Engineer: The target is Protein HRI1 from Microbotryomycetes: MQPLVSTRVSLAWPPAAPFEDTDTLVIQGRTGFFLDLRIFISGPRVGEIDWASAGVKTFLPDSTPENPKAVFDANIDSRRPPPNPSSPSPTDPPLPDEGSFTTLPNGDVLETGSMSNPDADGAVQPYEEVWRRFPVEEDVRVLILASEDGKAFIGRVGRWEVALKDATNSTPFLAWRRDQQEDGWAEIYLVGGEEARWQLPHLPDEVAGGVGDRVELGGRSWVIKENS

The starting nanobody is: DVQLQASGGGSVQAGGSLRLSCVASQNLFFGPNSGWYRQVPGSQRERVALISITVTSYAGSVEGRFTISRDNAKNSIYLQMNNLKPEDSAVYYCRAGRFFDYWGQGTQVTVSS

Modelled complex:
């Protein structure tokens, strides 16, 4: 896969008109690992996470270069409740998180599919998302780490960093975003206060090792998912 | 029709203070690069201070001396500049937006020895 950094231009639940109430950043490495952070920037929940997830993107068997089709397998997901030992696990499998992609004339990318609509009590509805890619160099540096339990991810693609940690019964979902400026990294979003900084340490400029190797960072062990 | 209007620049002696203001025609100061930048002729614009929904950040050269703030009711951001130095002399630009960058027209700050 090519590394990419993209933002969402709009979301639509047809036949309703498109809208956008978030600042969304998705970073993706060369092997399909992704981190997706969407922060409300308008409406009653300004500053809260709309949706954050991290995991692996895989192309579907019927995917083509002209019409890519992918499934997103999220290891962590802010919309998935933490396990509750007092309640039985659901017996039905979750719906696949799949999307079809079409390049628009202006170079933006239209994603179509069906997903749960939080504004309609979780009803599964057709959607249209329009994405815009930031320019990234072909040789862009990619570093993606995951905690050993797979419940936290920290990623860098070029000048963008995102870190996410799944909620537990005692800890809310944690997230931060940093963008590189001329004089160093600037913190753009922080969700969860000092706990987020403590549990999701900043990435060093470089790490030694390859996929599957461990890195000590912030007093914890992390597994390299990509270092390229 | 989106517009940013920067103001509050001027001339001051070293050690002095100035307060910059930037008013937007609509609520725009919620994106990731909202804040203040500065430019000396012949150089690129550089970050001075950013303000997001959740955090503020500063260039190292101004940290502790400058303070960025927001007033959402007035669609405005501010930069309080204390203990000004000659190297702070520049045109100061406010910035807003997410994918479409909106820039103010700039306001000149001149700090004399």
């Amino acid at each position: 896969m090519q590394p990419l950094v993209s933002t969402r231009v709009s979301l639509a639940w047809p036949p309703a008109a498109p809208f956008e109430d978030t600042d969304t950043l998705v970073i993706q490495g060369r092997t399909g690992f992704f981190l997706d952070l969407r922060i409300f920037i308008s409406g009653p929940r300004v500053g809260e996470i709309d949706w954050a997830s991290a995991g692996v993107k895989t192309f579907l068997p019927d995917s083509t270069p002209e019409n890519p089709k992918a499934v997103f397998d999220a290891n962590i997901d802010s919309r998935r409740p933490p396990p509750n030992p007092s309640s039985p696990s659901p017996t039905d499998p979750p719906l696949p998180d799949e999307g079809s992609f079409t390049t628009l004339p202006n170079g933006d990318v239209l994603e179509t599919g069906s997903m749960s609509n939080p504004d309609a009590d979780g009803a599964v509805q057709p959607y249209e998302e329009v994405w815009r890619r930031f320019p990234v160099e072909e040789d862009v540096r990619v570093l993606i780490l995951a905690s050993e339990d797979g419940k936290a991810f920290i990623g860098r693609v070029g000048r963008w960093e995102v870190a996410l940690k799944d909620a537990t019964n005692s800890t809310p979902f944690l997230a931060w975003r940093r963008d590189q400026q001329e004089d160093g990294w600037a913190e753009i979003y922080l969700v969860g206060g000092e706990e987020a900084r403590w549990q999701l340490p900043h990435l060093p400029d470089e790490v030694a090792g390859g996929v599957g190797d461990r890195v000590e960072l912030g007093g914890r062990s992390w597994v390299i998912k990509e270092n390229s | 029709d989106v517009q940013l209007q920067a103001s509050g620049g001027g001339s001051v002696q070293a050690g002095g203070s100035l307060r910059l203001s930037c008013v937007a025609s609509q609520n725009l100061f919620f994106g990731p690069n909202s804040g203040w930048y500065r430019q000396v002729p012949g150089s690129q614009r550089e970050r001075v201070a950013l303000i997001s929904i959740t955090v503020t950040s500063y260039a190292g050269s101004v940290e502790g001396r400058f303070t960025i703030s927001r007033d959402n009711a007035k669609n405005s951001i501010y930069l309080q500049m204390n203990n000004l130095k000659p190297e702070d002399s520049a045109v100061y630009y406010c910035r807003a937006g997410r994918f479409f960058d909106y820039w103010g027209q700039g306001t000149q700050v001149t700090v004399s020895s």

Analyst: All structures here are models, and the binding effects are predicted from their interfaces rather than measured.

Engineer: Numbering sequentially along each chain, what does G31D in the binder's CDR1 do?

Analyst: It is computed to be unfavorable relative to the start. Aspartate adds charge and restricts a flexible backbone, but neither design docks reliably, so contacts cannot explain the result.

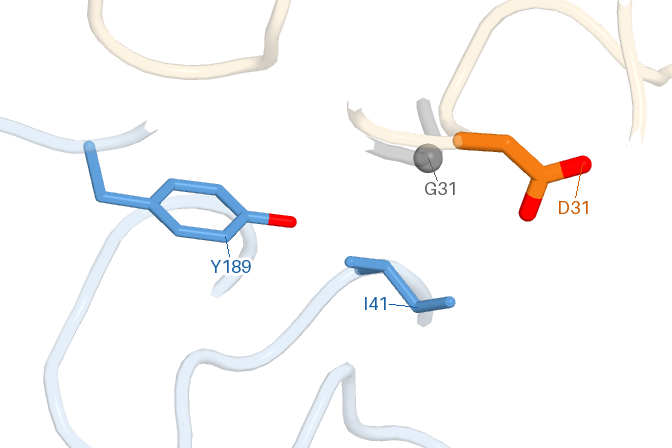
G31D is shown with target Ile41 and Tyr189, the old side chain in gray, the new one in orange and the target residues in blue. These views use one predicted model apiece and draw its polar contacts as dashes; the text counts only contacts that most of the models share.

Engineer: What about S57I in CDR2?

Analyst: This mutant is also computed to be unfavorable. A small polar side chain becomes a larger hydrophobic one, and the binder's placement stays uncertain.

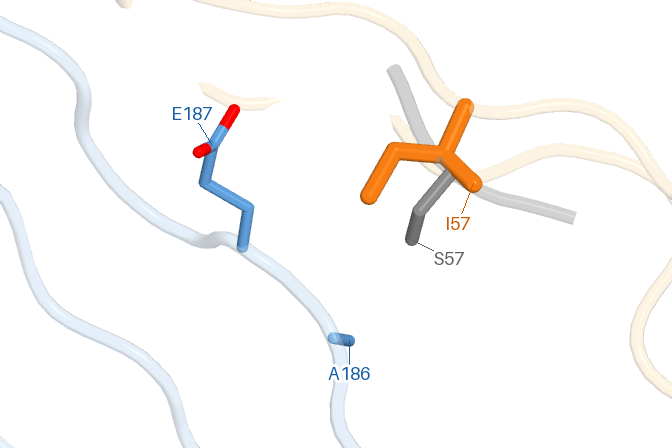
S57I is shown with target Ala186 and Glu187.

Engineer: And P32R in CDR1?

Analyst: The computed effect is unfavorable. Rigid proline gives way to a long, positively charged side chain, with no dependable interface to interpret for either.

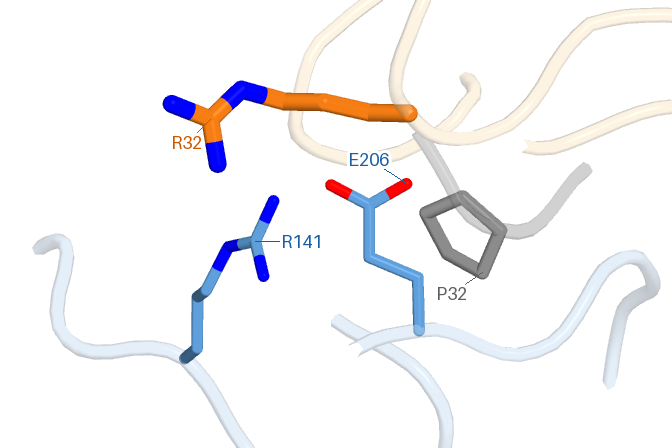
P32R appears with target Arg141 and Glu206, the old binder laid onto the new pose.

Engineer: How does V55L in CDR2 fare?

Analyst: It is computed to be unfavorable. Leucine keeps the hydrophobic character and reaches farther, but the binder still finds no settled position.

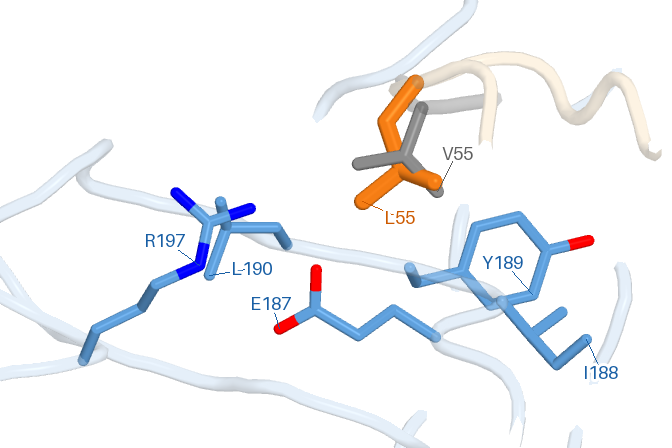
V55L is drawn with target Glu187, Ile188, Tyr189 and Leu190.

Engineer: Suppose CDR2 takes S52Y and T54V together.

Analyst: The pair is computed to be unfavorable, so the start remains the running best. One replacement adds an aromatic ring and the other removes a hydroxyl. Their effects cannot be separated, and docking remains uncertain.

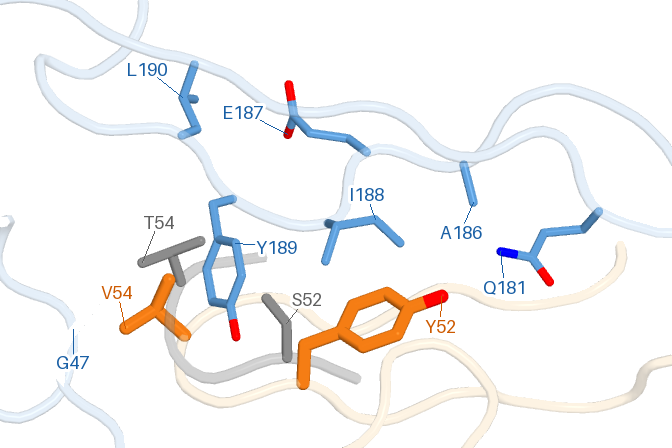
S52Y and T54V are shown with target residues including Gly47, Ile188, Tyr189 and Leu190.

Engineer: What does S52T do alone?

Analyst: It is computed to be favorable and becomes the running best. With Ser52 the binder has no reliable placement, but now a defined interface appears. Thr52 hydrogen-bonds to the backbone of target Ile188 and rests against Ile188 and Tyr189, both in a strand. Threonine keeps serine's hydroxyl and adds a methyl group, which plausibly improves packing and helps hold CDR2 in a suitable shape.

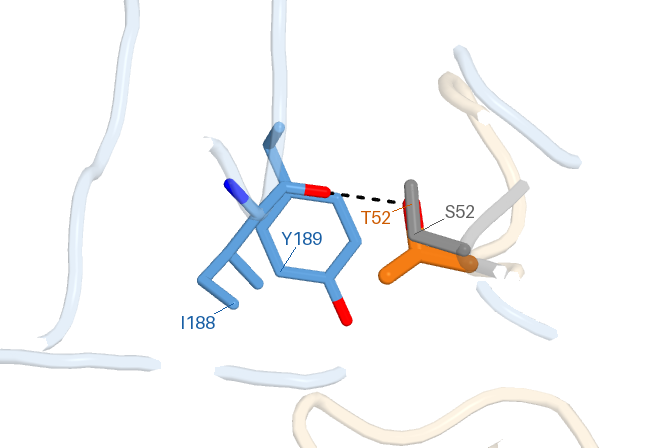
S52T is shown with target Ile188 and Tyr189.

Engineer: With Thr52 carried forward, what about P32Y plus T54E?

Analyst: Together they are computed to be strongly unfavorable. In the running best, binder Pro32 touches target Ile188, while binder Thr54 lies against target Gly47 and Tyr189 and hydrogen-bonds to the Leu190 backbone. The mutant no longer docks convincingly. Tyrosine's bulk or glutamate's length and charge could be responsible, but neither is tested alone.

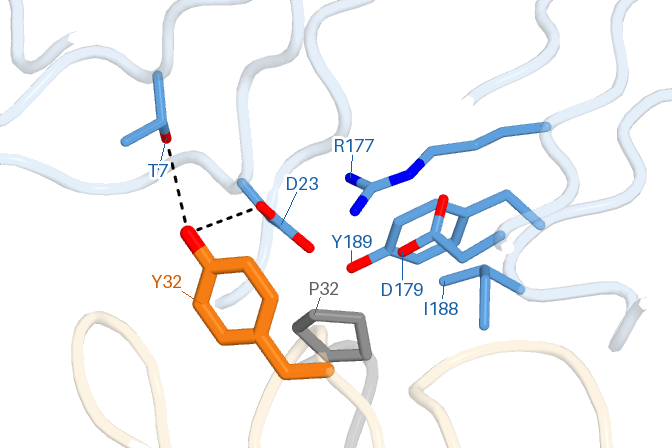
P32Y is drawn with target residues including Thr7, Asp23, Ile188 and Tyr189.

Engineer: And V55K?

Analyst: Lysine there is computed to be highly unfavorable. Binder Val55 nestles against target Glu187, Ile188 and Leu190, and the replacement leaves the pose unresolved. Although the glutamate might seem a partner for lysine, this spot probably suits a compact hydrophobic group better.

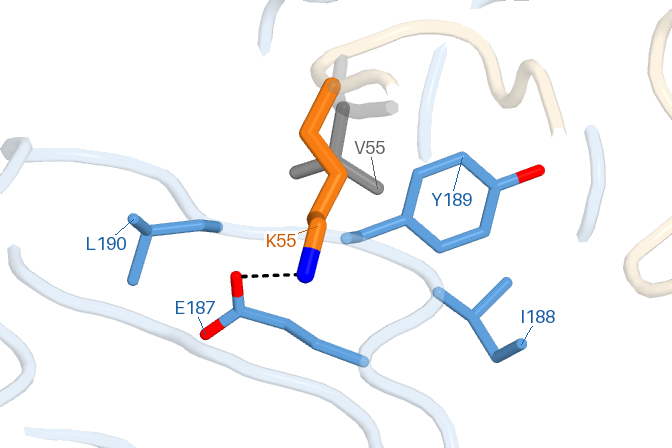
V55K appears with target Glu187, Ile188, Tyr189 and Leu190.

Engineer: What happens when F30I in CDR1 is combined with V55F?

Analyst: The combination is computed to be unfavorable. Beforehand, binder Phe30 only grazes target Ile41 and Tyr189, and Val55 sits against the strand. Afterwards the placement is too uncertain to assign contacts. A ring at position 55 may crowd the strand, though this mutant alone cannot show which replacement is responsible.

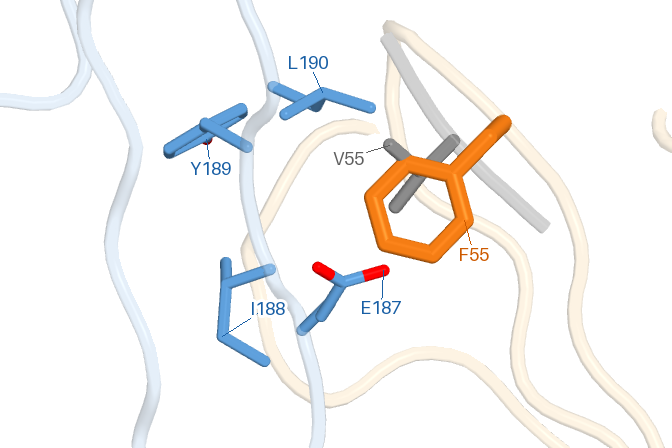
V55F is shown with target Glu187, Ile188, Tyr189 and Leu190.

Engineer: How about T52M?

Analyst: Its computed effect is very unfavorable. Methionine is longer and lacks the hydroxyl that threonine can offer the backbone of target Ile188. The defined pose disappears, suggesting that hydrophobic contact with Ile188 and Tyr189 is not enough here.

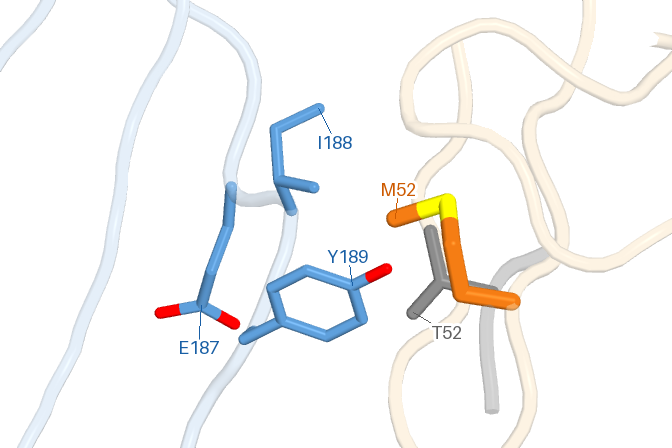
T52M is laid onto the earlier design's pose, with target Glu187, Ile188 and Tyr189.

Engineer: And F30I by itself?

Analyst: That replacement is computed to be favorable, and it joins S52T in the running best. Where phenylalanine only brushes target Ile41 and Tyr189, isoleucine packs against Ile41, in a loop. The smaller branched side chain seems to fit that hydrophobic neighbor better. This also points to V55F as the liability in the earlier pair.

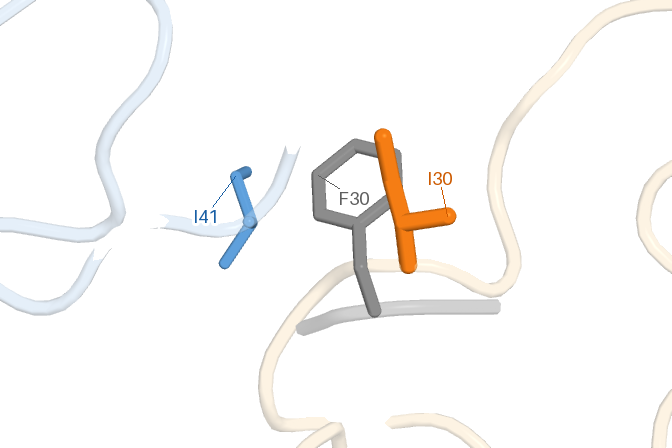
F30I is drawn with target Ile41.

Engineer: What does I53V in CDR2 do on that background?

Analyst: It is computed to be strongly favorable and is carried forward. Binder Ile53 contacts target Ile41 and Val46. Valine, one carbon smaller, keeps both and adds Gly47 and Tyr189. Elsewhere, binder framework residue Arg47 gains a backbone hydrogen bond with target Asp183. A reasonable inference is that trimming the side chain lets the binder seat more closely.

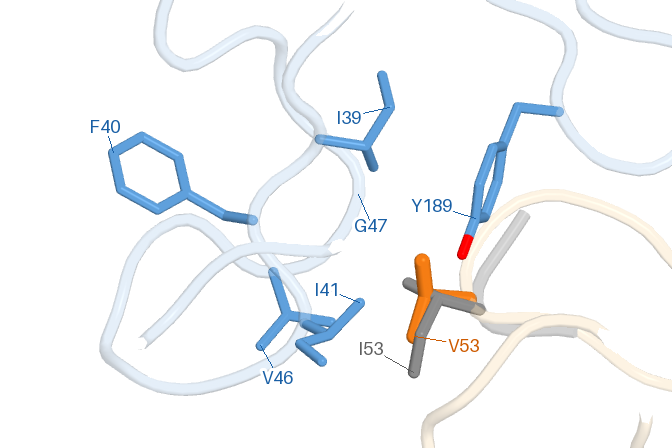
I53V is shown with target residues including Ile41, Val46, Gly47 and Tyr189.

Engineer: What about T52H?

Analyst: Histidine is computed to be sharply unfavorable. Thr52's hydrogen bond to target Ile188 and its packing along the strand give way to uncertain docking. Histidine can form hydrogen bonds, but its ring probably cannot match threonine's geometry. Taken with serine and methionine, this suggests that the position needs small size, a hydroxyl and branching together.

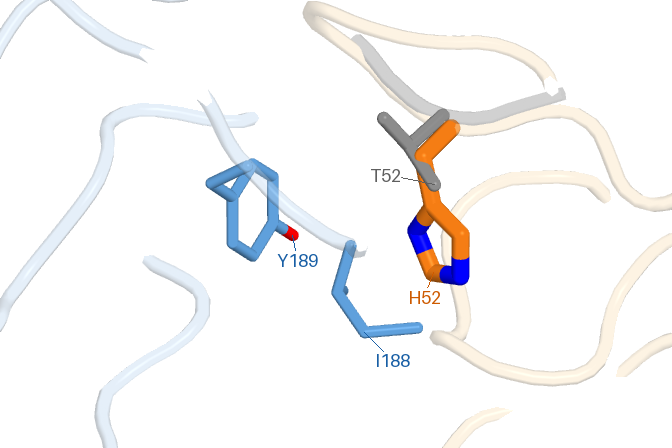
T52H appears with target Ile188 and Tyr189.

Engineer: And L50T, at the start of CDR2?

Analyst: The mutant is computed to be unfavorable, leaving the running best unchanged. Binder Leu50 only skims target Gln181, Ala186, Glu187 and Ile188, and threonine makes no consistent contact. The losses spread: binder Pro32 no longer rests on target Asp23, and the hydrogen bonds from binder Tyr37 to target Gln181 and from binder Arg47 to target Asp183 disappear. Leucine may therefore support the surrounding interface despite its own light contact.

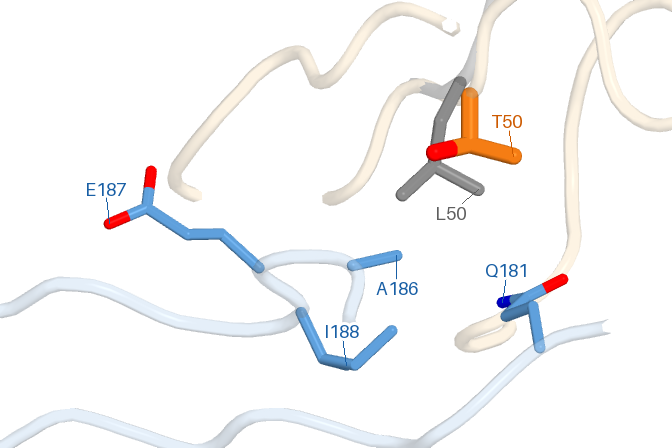
L50T is drawn with target Gln181, Ala186, Glu187 and Ile188.

Engineer: What do F99I and F100D do together in CDR3?

Analyst: They are computed to be favorable, and both enter the running best. Ile99 packs against target Thr7, Val9 and Arg132, just as Phe99 does. Phe100 has only a glancing contact with Arg132, and Asp100 has no lasting target contact, so there is no salt bridge to credit. The contacts do not explain the gain or single out either replacement.

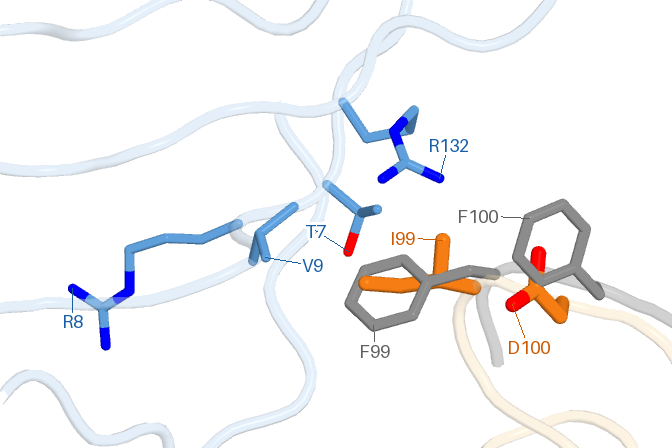
F99I and F100D are shown with target Thr7, Arg8, Val9 and Arg132.

Engineer: Which design is best overall?

Analyst: The one carrying F30I, S52T, I53V, F99I and F100D. It is computed to be far more favorable than the start, with a confidently predicted interface.

Its sequence is: DVQLQASGGGSVQAGGSLRLSCVASQNLFIGPNSGWYRQVPGSQRERVALITVTVTSYAGSVEGRFTISRDNAKNSIYLQMNNLKPEDSAVYYCRAGRIDDYWGQGTQVTVSS

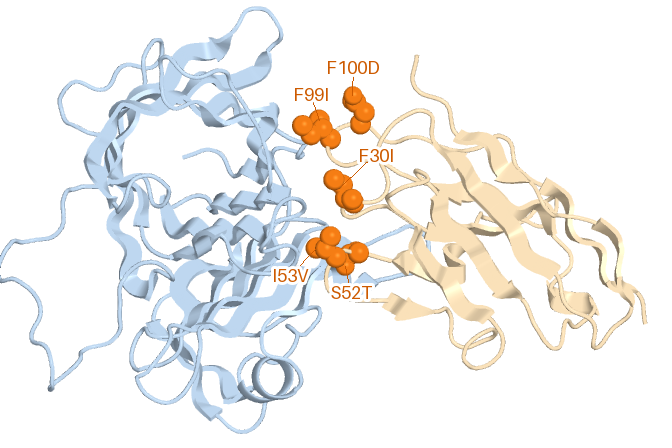
The whole final complex shows the target in pale blue and the binder in pale orange, with side chains that differ from the start as orange spheres.

Engineer: So what does this target want from a binder?

Analyst: The predictions favor a CDR2 of compact, branched residues lying along the target strand from Glu187 to Leu190. Binder Thr52 and Thr54 hydrogen-bond to its backbone, Val55 packs against it, and Val53 spans from target Tyr189 to the loop bearing Ile41, Val46 and Gly47. In CDR1, aliphatic Ile30 is preferred over phenylalanine beside target Ile41.

Around that core, the model places binder Pro32 against target Asp23 and binder Ile99 against target Thr7, Val9 and Arg132. Polar contacts, none probed by direct replacement, complete the interface. Binder Tyr37 hydrogen-bonds to target Gln181, binder Arg47 forms a salt bridge with target Asp183, and binder Arg98 hydrogen-bonds to target Thr7 and the Arg8 backbone.

The predictions disfavor long or bulky side chains at binder positions 52 and 55, threonine in place of Leu50, and P32Y combined with T54E. Along this strand, they reward close fit over added size.